The starting design was a 66-residue minibinder with two helices, set against a helical surface of a Bacteroidota protein annotated as a viral A-type inclusion protein (possibly just one domain of it).

Target sequence: MKYLFFFLAASLLVLTACNNNDSKKDTASAETVLADSLNKQVDDVHIKGMAKMARLSKMQQRTQQLLDSLGKLPAKARQAATPVKEELEGLLKELNYADFAMDKWMTEFYVDHKDTLKDNLSARIEYLRSQQTVAGKVTDAILGSLQKGDSLLQRIR

Starting binder sequence: DRRERLKELEELLEDAEEKREMLKAAAEMYEASGKDPEKAKRLKRMAKAYKPFIETLEERIEEVKE

In silico complex, binder last:
């Protein structure tokens, strides 16, 4: 059952390679292989970002816990903690944005545009190249928010 | 290391499956409340996106085992 996923991809490749012209057949096969390779590269960029989402969730939770703790301080201590509170709020906003950006990108790529341009491989190849960049920016936002969080949370220990 | 890679992918798969179920449950909660039908719709679409991602992870896990 797990290999039905591979058979579907291979079937699609075979269908696009069934041209009667040798030059046309070779070109269609090469474009199909390139599109499949680019799709795997987009998936790899996405997996890299997703591999950090559990850690991002833990950092969101830790950041909120610290904000809650600051809110429990007596008034003078709470006022003195304003700069740290603002840094934690900024961090939480960045973590929440990165979380949202990943979910938004996944919805657009895997649902809204799942089969987009499948009948125009040249255009689909260009779309997939652009999506490596878009997914890369989302993944970088995740990694950047975690790096900022590691730095901030280590300083206020 | 193949073992470390496999462990990372399997943990990610478990997290993705859990996230998908959480999104579906949240969508049902907002739908039942009637307060924010657009949020219920968005949560359902987000949960739907996790299906092909989970399938991709399953494929990569099988590739590592081979």

The binder's second helix made most of the contacts. Its Phe53 and Tyr50 lay against the target's Met50 and Met106, with Leu12 joining from the first helix. On either side, binder Arg45, Arg60 and Glu63 formed salt bridges with target Asp112, Asp44 and Lys40, respectively. All structures and binding effects described here were predicted by computation, and none was measured in a laboratory.

The first mutant, E55K, reversed the charge of a second-helix residue that had no lasting contact with the target. It was predicted to be harmless, and the starting design remained the current lead. The lysine found no partner either.

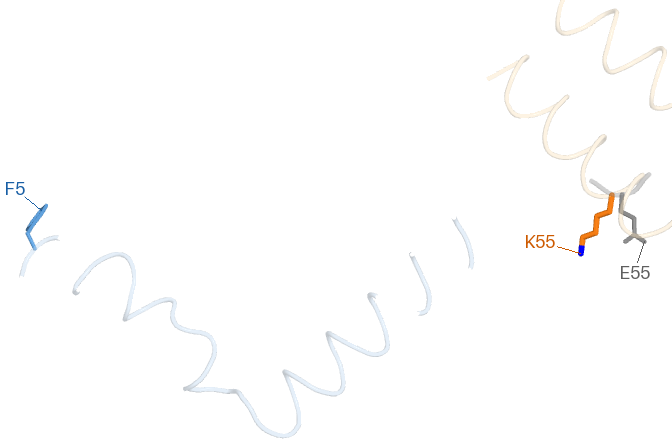
E55K near target Phe5, with the old side chain in gray, the new one in orange and target residues in blue. Each close-up shows one of several predicted models, with close polar atoms joined by dashes; a bond that most other predictions lack is treated as absent in the text.

E55L put a hydrophobic side chain at the same position. Predicted binding was essentially unchanged, and the lead stayed. Leucine also made no steady contact, suggesting that the target was indifferent to the chemistry here.

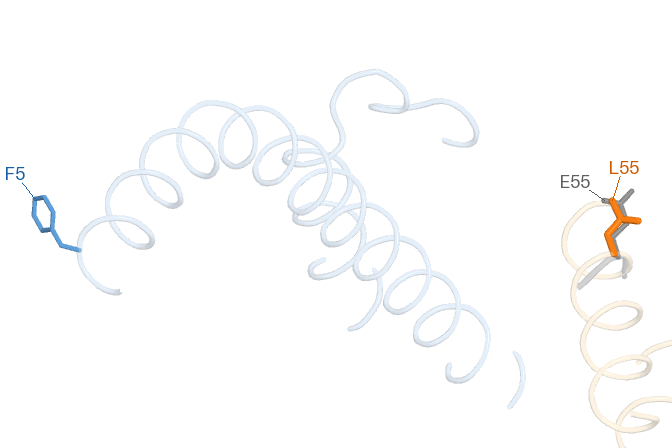
E55L, shown with target Phe5.

F53N replaced the ring that sat among the target's His46, Ile47, Met50 and Met106. The mutant was a far poorer predicted binder and could not be placed reliably on the target. A small polar amide probably could not fill this largely hydrophobic site.

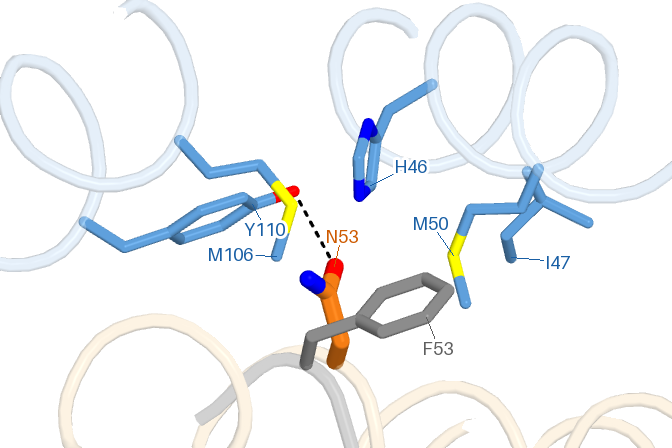
F53N among target His46, Ile47, Met50, Met106 and Tyr110.

E66D shortened the binder's last residue, which did not engage the target. The change was neutral in silico and was not kept. Aspartate preserved the charge and likewise stayed out of the interface.

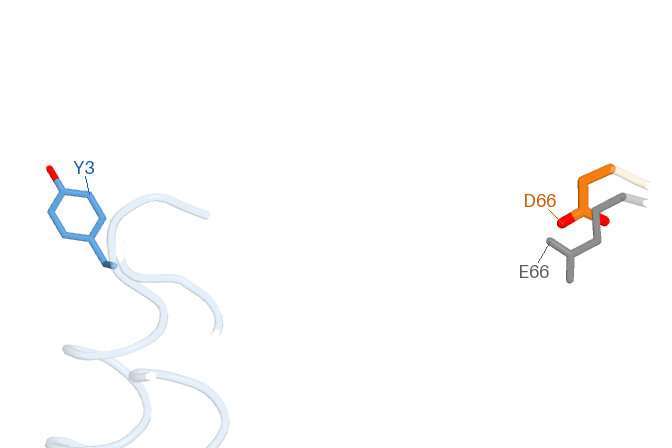
E66D, shown with target Tyr3.

R5L exchanged a first-helix arginine, also without a steady target contact, for leucine. This mutant outperformed the lead in silico and took its place. Leu5 made no steady contact itself, while binder Phe53 lost touch with target Ile47 and binder Arg60 lost its hydrogen bond to the backbone of target Lys40. The contacts therefore did not explain the gain, though leucine may have stabilized the binder's own fold.

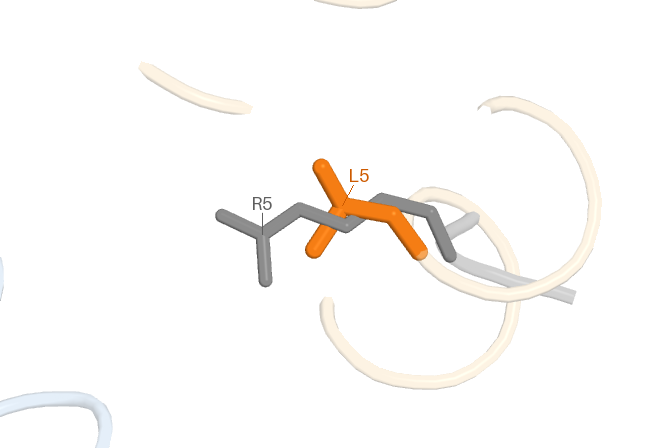
R5L, with no target residue close enough to draw.

L12F enlarged the first-helix side chain resting against the target's Met50 and Ala51. A large predicted loss followed, with no dependable bound arrangement. Phenylalanine is hydrophobic too, so the likely trouble was a rigid ring too bulky for the space leucine occupied.

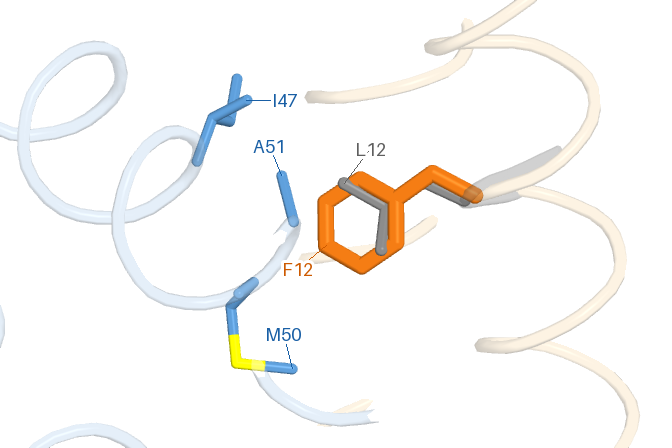
L12F laid onto the earlier design's pose, beside target Ile47, Met50 and Ala51.

M46L altered the binder methionine that lay against target Asp103. It was predicted to be helpful and joined R5L in the current lead. Leu46 touched the same aspartate, so no new partner accounted for the gain. Its less flexible side chain may have settled into place more readily.

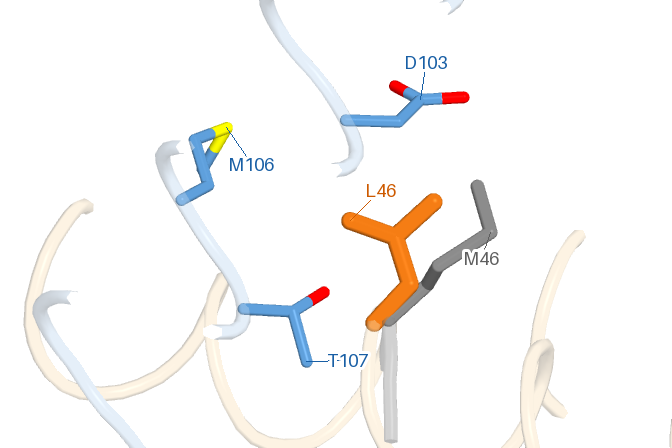
M46L with target Asp103, Met106 and Thr107.

R60W removed the binder arginine that touched target Lys40 and formed a salt bridge with target Asp44. The substitution was predicted to be severely damaging. Tryptophan lay against the target's Asp44 and Ile47, and binder Leu46 reached target Met106, but the salt bridge was gone. Added nonpolar contact apparently could not make up for the charge pair.

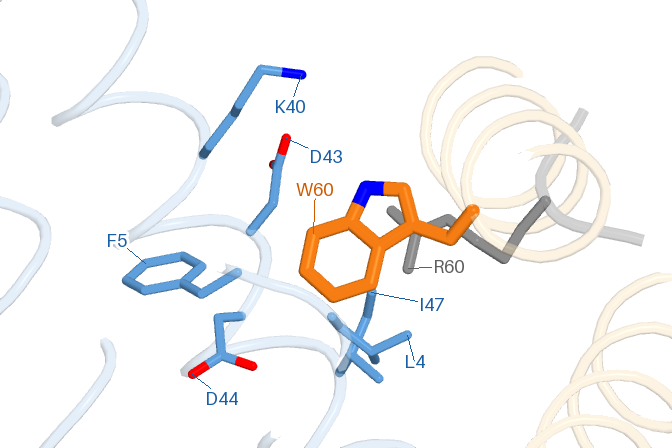
R60W with nearby target residues, including Lys40, Asp43, Asp44 and Ile47.

D1S changed the binder's first residue, which had no steady partner on the target. It brought neither a predicted gain nor a loss, and the lead was unchanged. Serine was just as uninvolved.

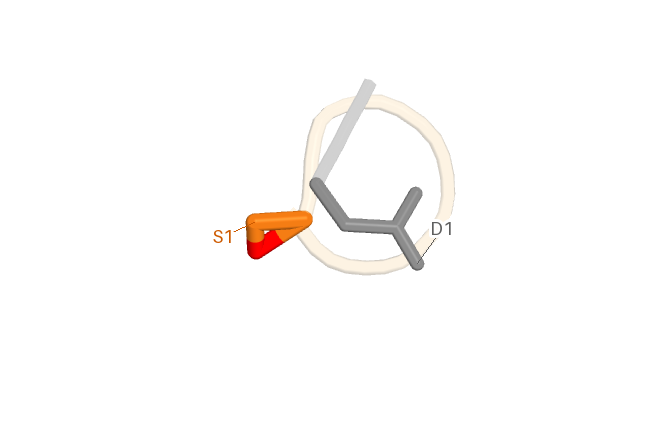
D1S, with no target residue within drawing range.

M29A trimmed a first-helix side chain lying outside the interface. The trim was predicted to be tolerated but was not adopted. Alanine made no contact either, so the methionine's bulk seemed dispensable.

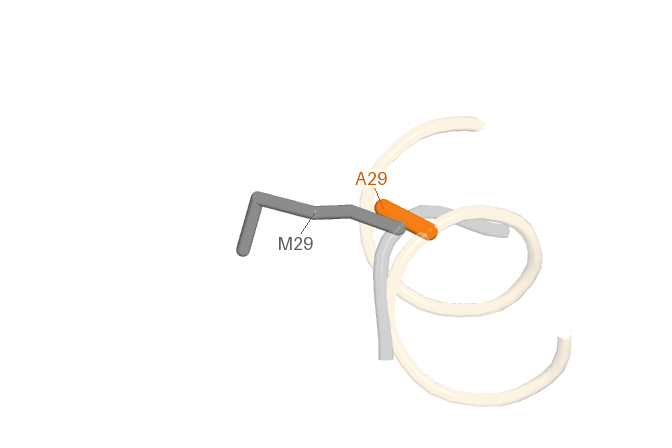
M29A, with no target residue near enough to show.

R45K swapped one positive side chain for another where the binder touched target Thr107 and paired with target Asp112. The mutant performed about as well as the lead in silico and did not replace it. Lysine kept both interactions and added target Val111, while binder Leu46 and Ala49 also reached Thr107. Preserving the charge was probably enough, and the extra contacts brought no evident benefit.

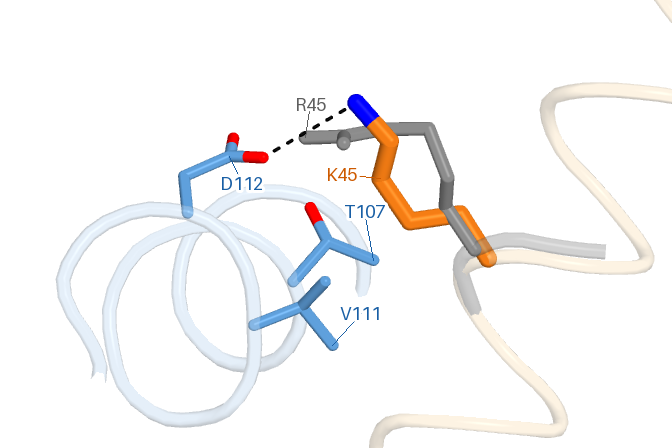
R45K with target Thr107, Val111 and Asp112.

The next mutant combined L9F+R45Q+L57F+E63A. In the lead, Leu9 grazed target Ile47 and Leu57 rested against it, while Arg45 and Glu63 formed salt bridges with target Asp112 and Lys40. The combination badly underperformed in silico, and its position on the target was uncertain. Crowding around Ile47, the removal of charge pairs, or both could have been responsible, but no single substitution could be blamed.

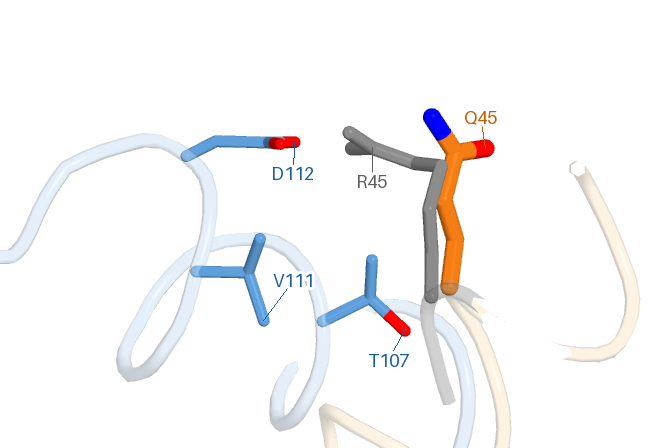
R45Q from this mutant, laid onto the earlier design's pose beside target Thr107, Val111 and Asp112.

In A16S+R45K+K48E+E55G, the original Ala16 and Glu55 had no steady target contacts, Arg45 met target Thr107 and Asp112, and Lys48 lay against target Val111. The set was predicted to be harmless, and the lead stood. Lys45 preserved the arginine's interactions, while Ser16 and Gly55 stayed uninvolved. Glu48 still touched Val111, suggesting that this contact relied on the side chain's carbon stem more than its charge.

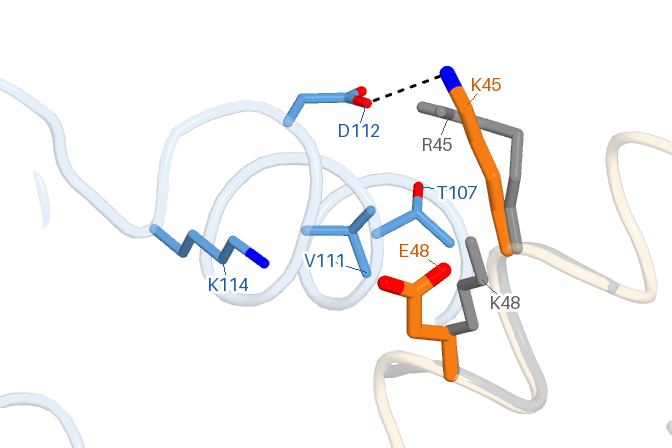
R45K and K48E with target Thr107, Val111, Asp112 and Lys114.

R60E reversed the charge of the binder arginine that lay by target Lys40 and paired with target Asp44. The result was a steep predicted loss, and no reliable binding arrangement emerged. Glutamate would probably be repelled by Asp44 and neighboring Asp43. Together with R60W, this pointed to a need for positive charge here.

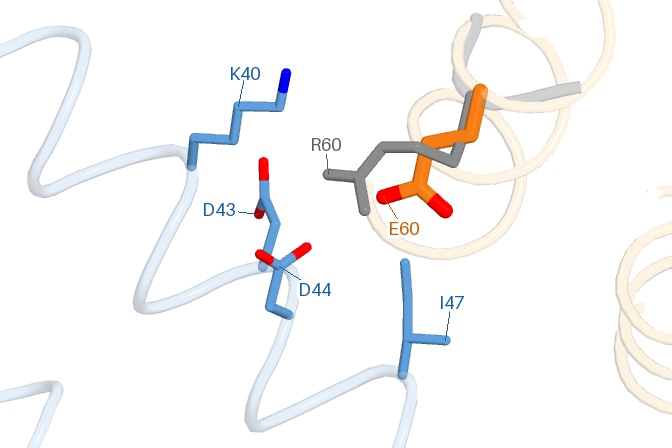
R60E laid onto the earlier design's pose, near target Lys40, Asp43, Asp44 and Ile47.

E63Q neutralized the binder's salt-bridge partner for target Lys40. It made little difference to predicted binding and was not retained. Glutamine only brushed the lysine, so this peripheral charge pair appeared to contribute little.

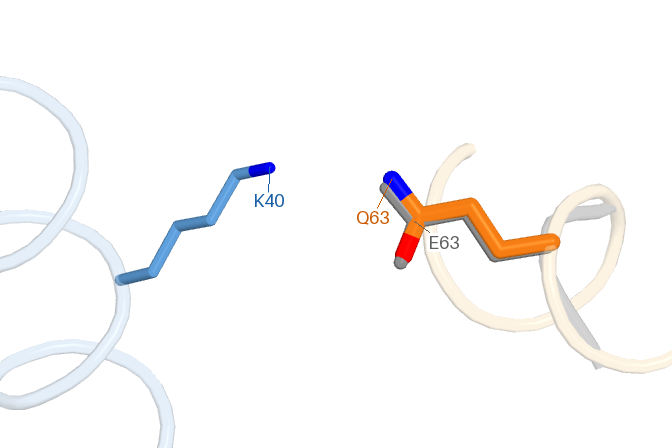
E63Q beside target Lys40.

D15E+K48E+P52V+T56I touched both helices. Beforehand, Asp15 grazed target Ala54, Lys48 met target Val111, Pro52 rested on target Tyr110, and Thr56 lay against target Asp43. The combination was predicted to be advantageous and became the current lead, carrying R5L and M46L forward. Each new residue kept its predecessor's partner, Ile56 also reached target Tyr110, and binder Leu46 gained target Met106. Valine and isoleucine may have given the tyrosine a better nonpolar surface, and replacing proline may have regularized the helix. None of these substitutions was tested alone, so the credit belonged to the set.

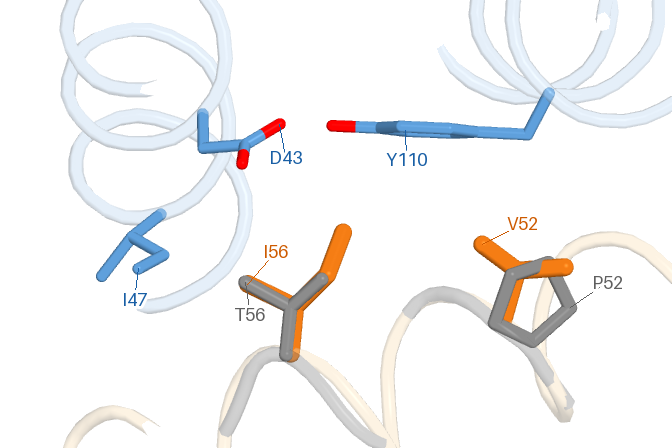
T56I and P52V with target Asp43, Ile47 and Tyr110.

F53R put a charged side chain in place of the ring nestled among the target's His46, Ile47, Met50 and Met106. It was predicted to be very harmful. Arginine hydrogen-bonded to His46 and still touched both methionines, but lost Ile47. Binder Leu12 and Tyr50 lost target Met50, and binder Leu57 shifted from Ile47 to that methionine. As with asparagine, a polar group seemed a poor match for this site, even when it found a hydrogen bond.

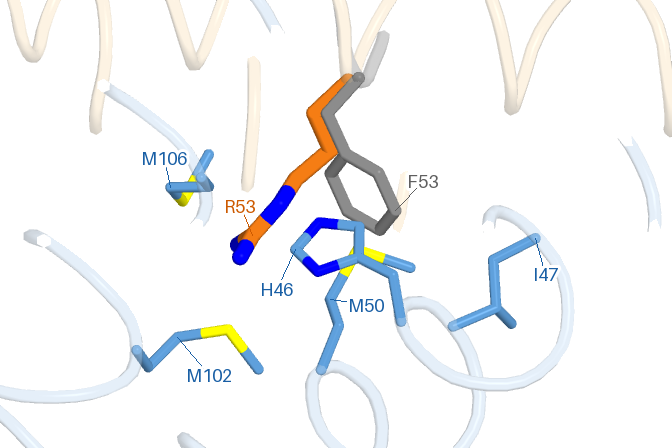
F53R among target His46, Ile47, Met50, Met102 and Met106.

E28A removed a charge from a first-helix position with no steady target contact. Predicted binding stayed about level, and the lead was kept. Alanine also remained clear of the target.

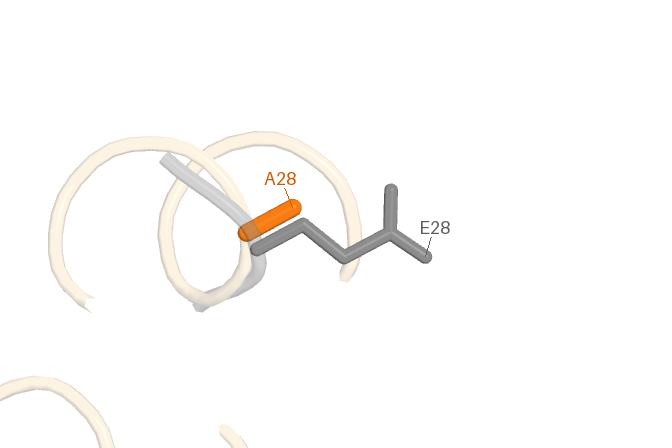
E28A, with no target residue close enough to draw.

The best design overall carried R5L+D15E+M46L+K48E+P52V+T56I. It was a far better predicted binder than the starting design, with a confidently modelled interface.

Final binder sequence: DRRELLKELEELLEEAEEKREMLKAAAEMYEASGKDPEKAKRLKRLAEAYKVFIEILEERIEEVKE

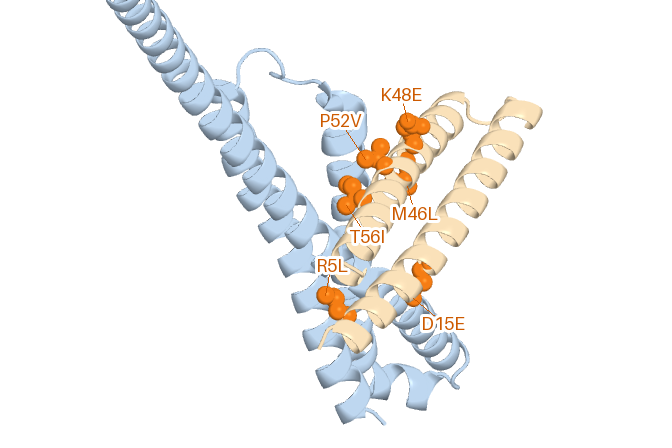
The final complex, with the target in pale blue, the binder in pale orange and the side chains that differ from the start as orange spheres.

For this target, the predictions favored a well-fitted hydrophobic center flanked by positive charges. Binder Phe53 suited the site formed by target His46, Ile47, Met50 and Met106, while position 12 favored leucine over a bulkier ring against target Met50 and Ala51. Binder Ala49, Tyr50 and Leu57 completed this center, though none was varied alone. Leucine was preferred to methionine at binder position 46, beside target Asp103, and to arginine at position 5, outside the interface. Binder Val52 and Ile56, against target Tyr110, were favored as part of a set.

At the flanks, the predictions favored keeping binder Arg60 opposite target Asp44, and accepted arginine or lysine at position 45 opposite target Asp112. Charge seemed to matter little at binder positions 48 and 63, and the substitutions at 1, 28, 29, 55 and 66 made little difference. The changes to avoid, by these predictions, were polar or charged residues at 53, extra bulk at 12, and loss of the positive charge at 60.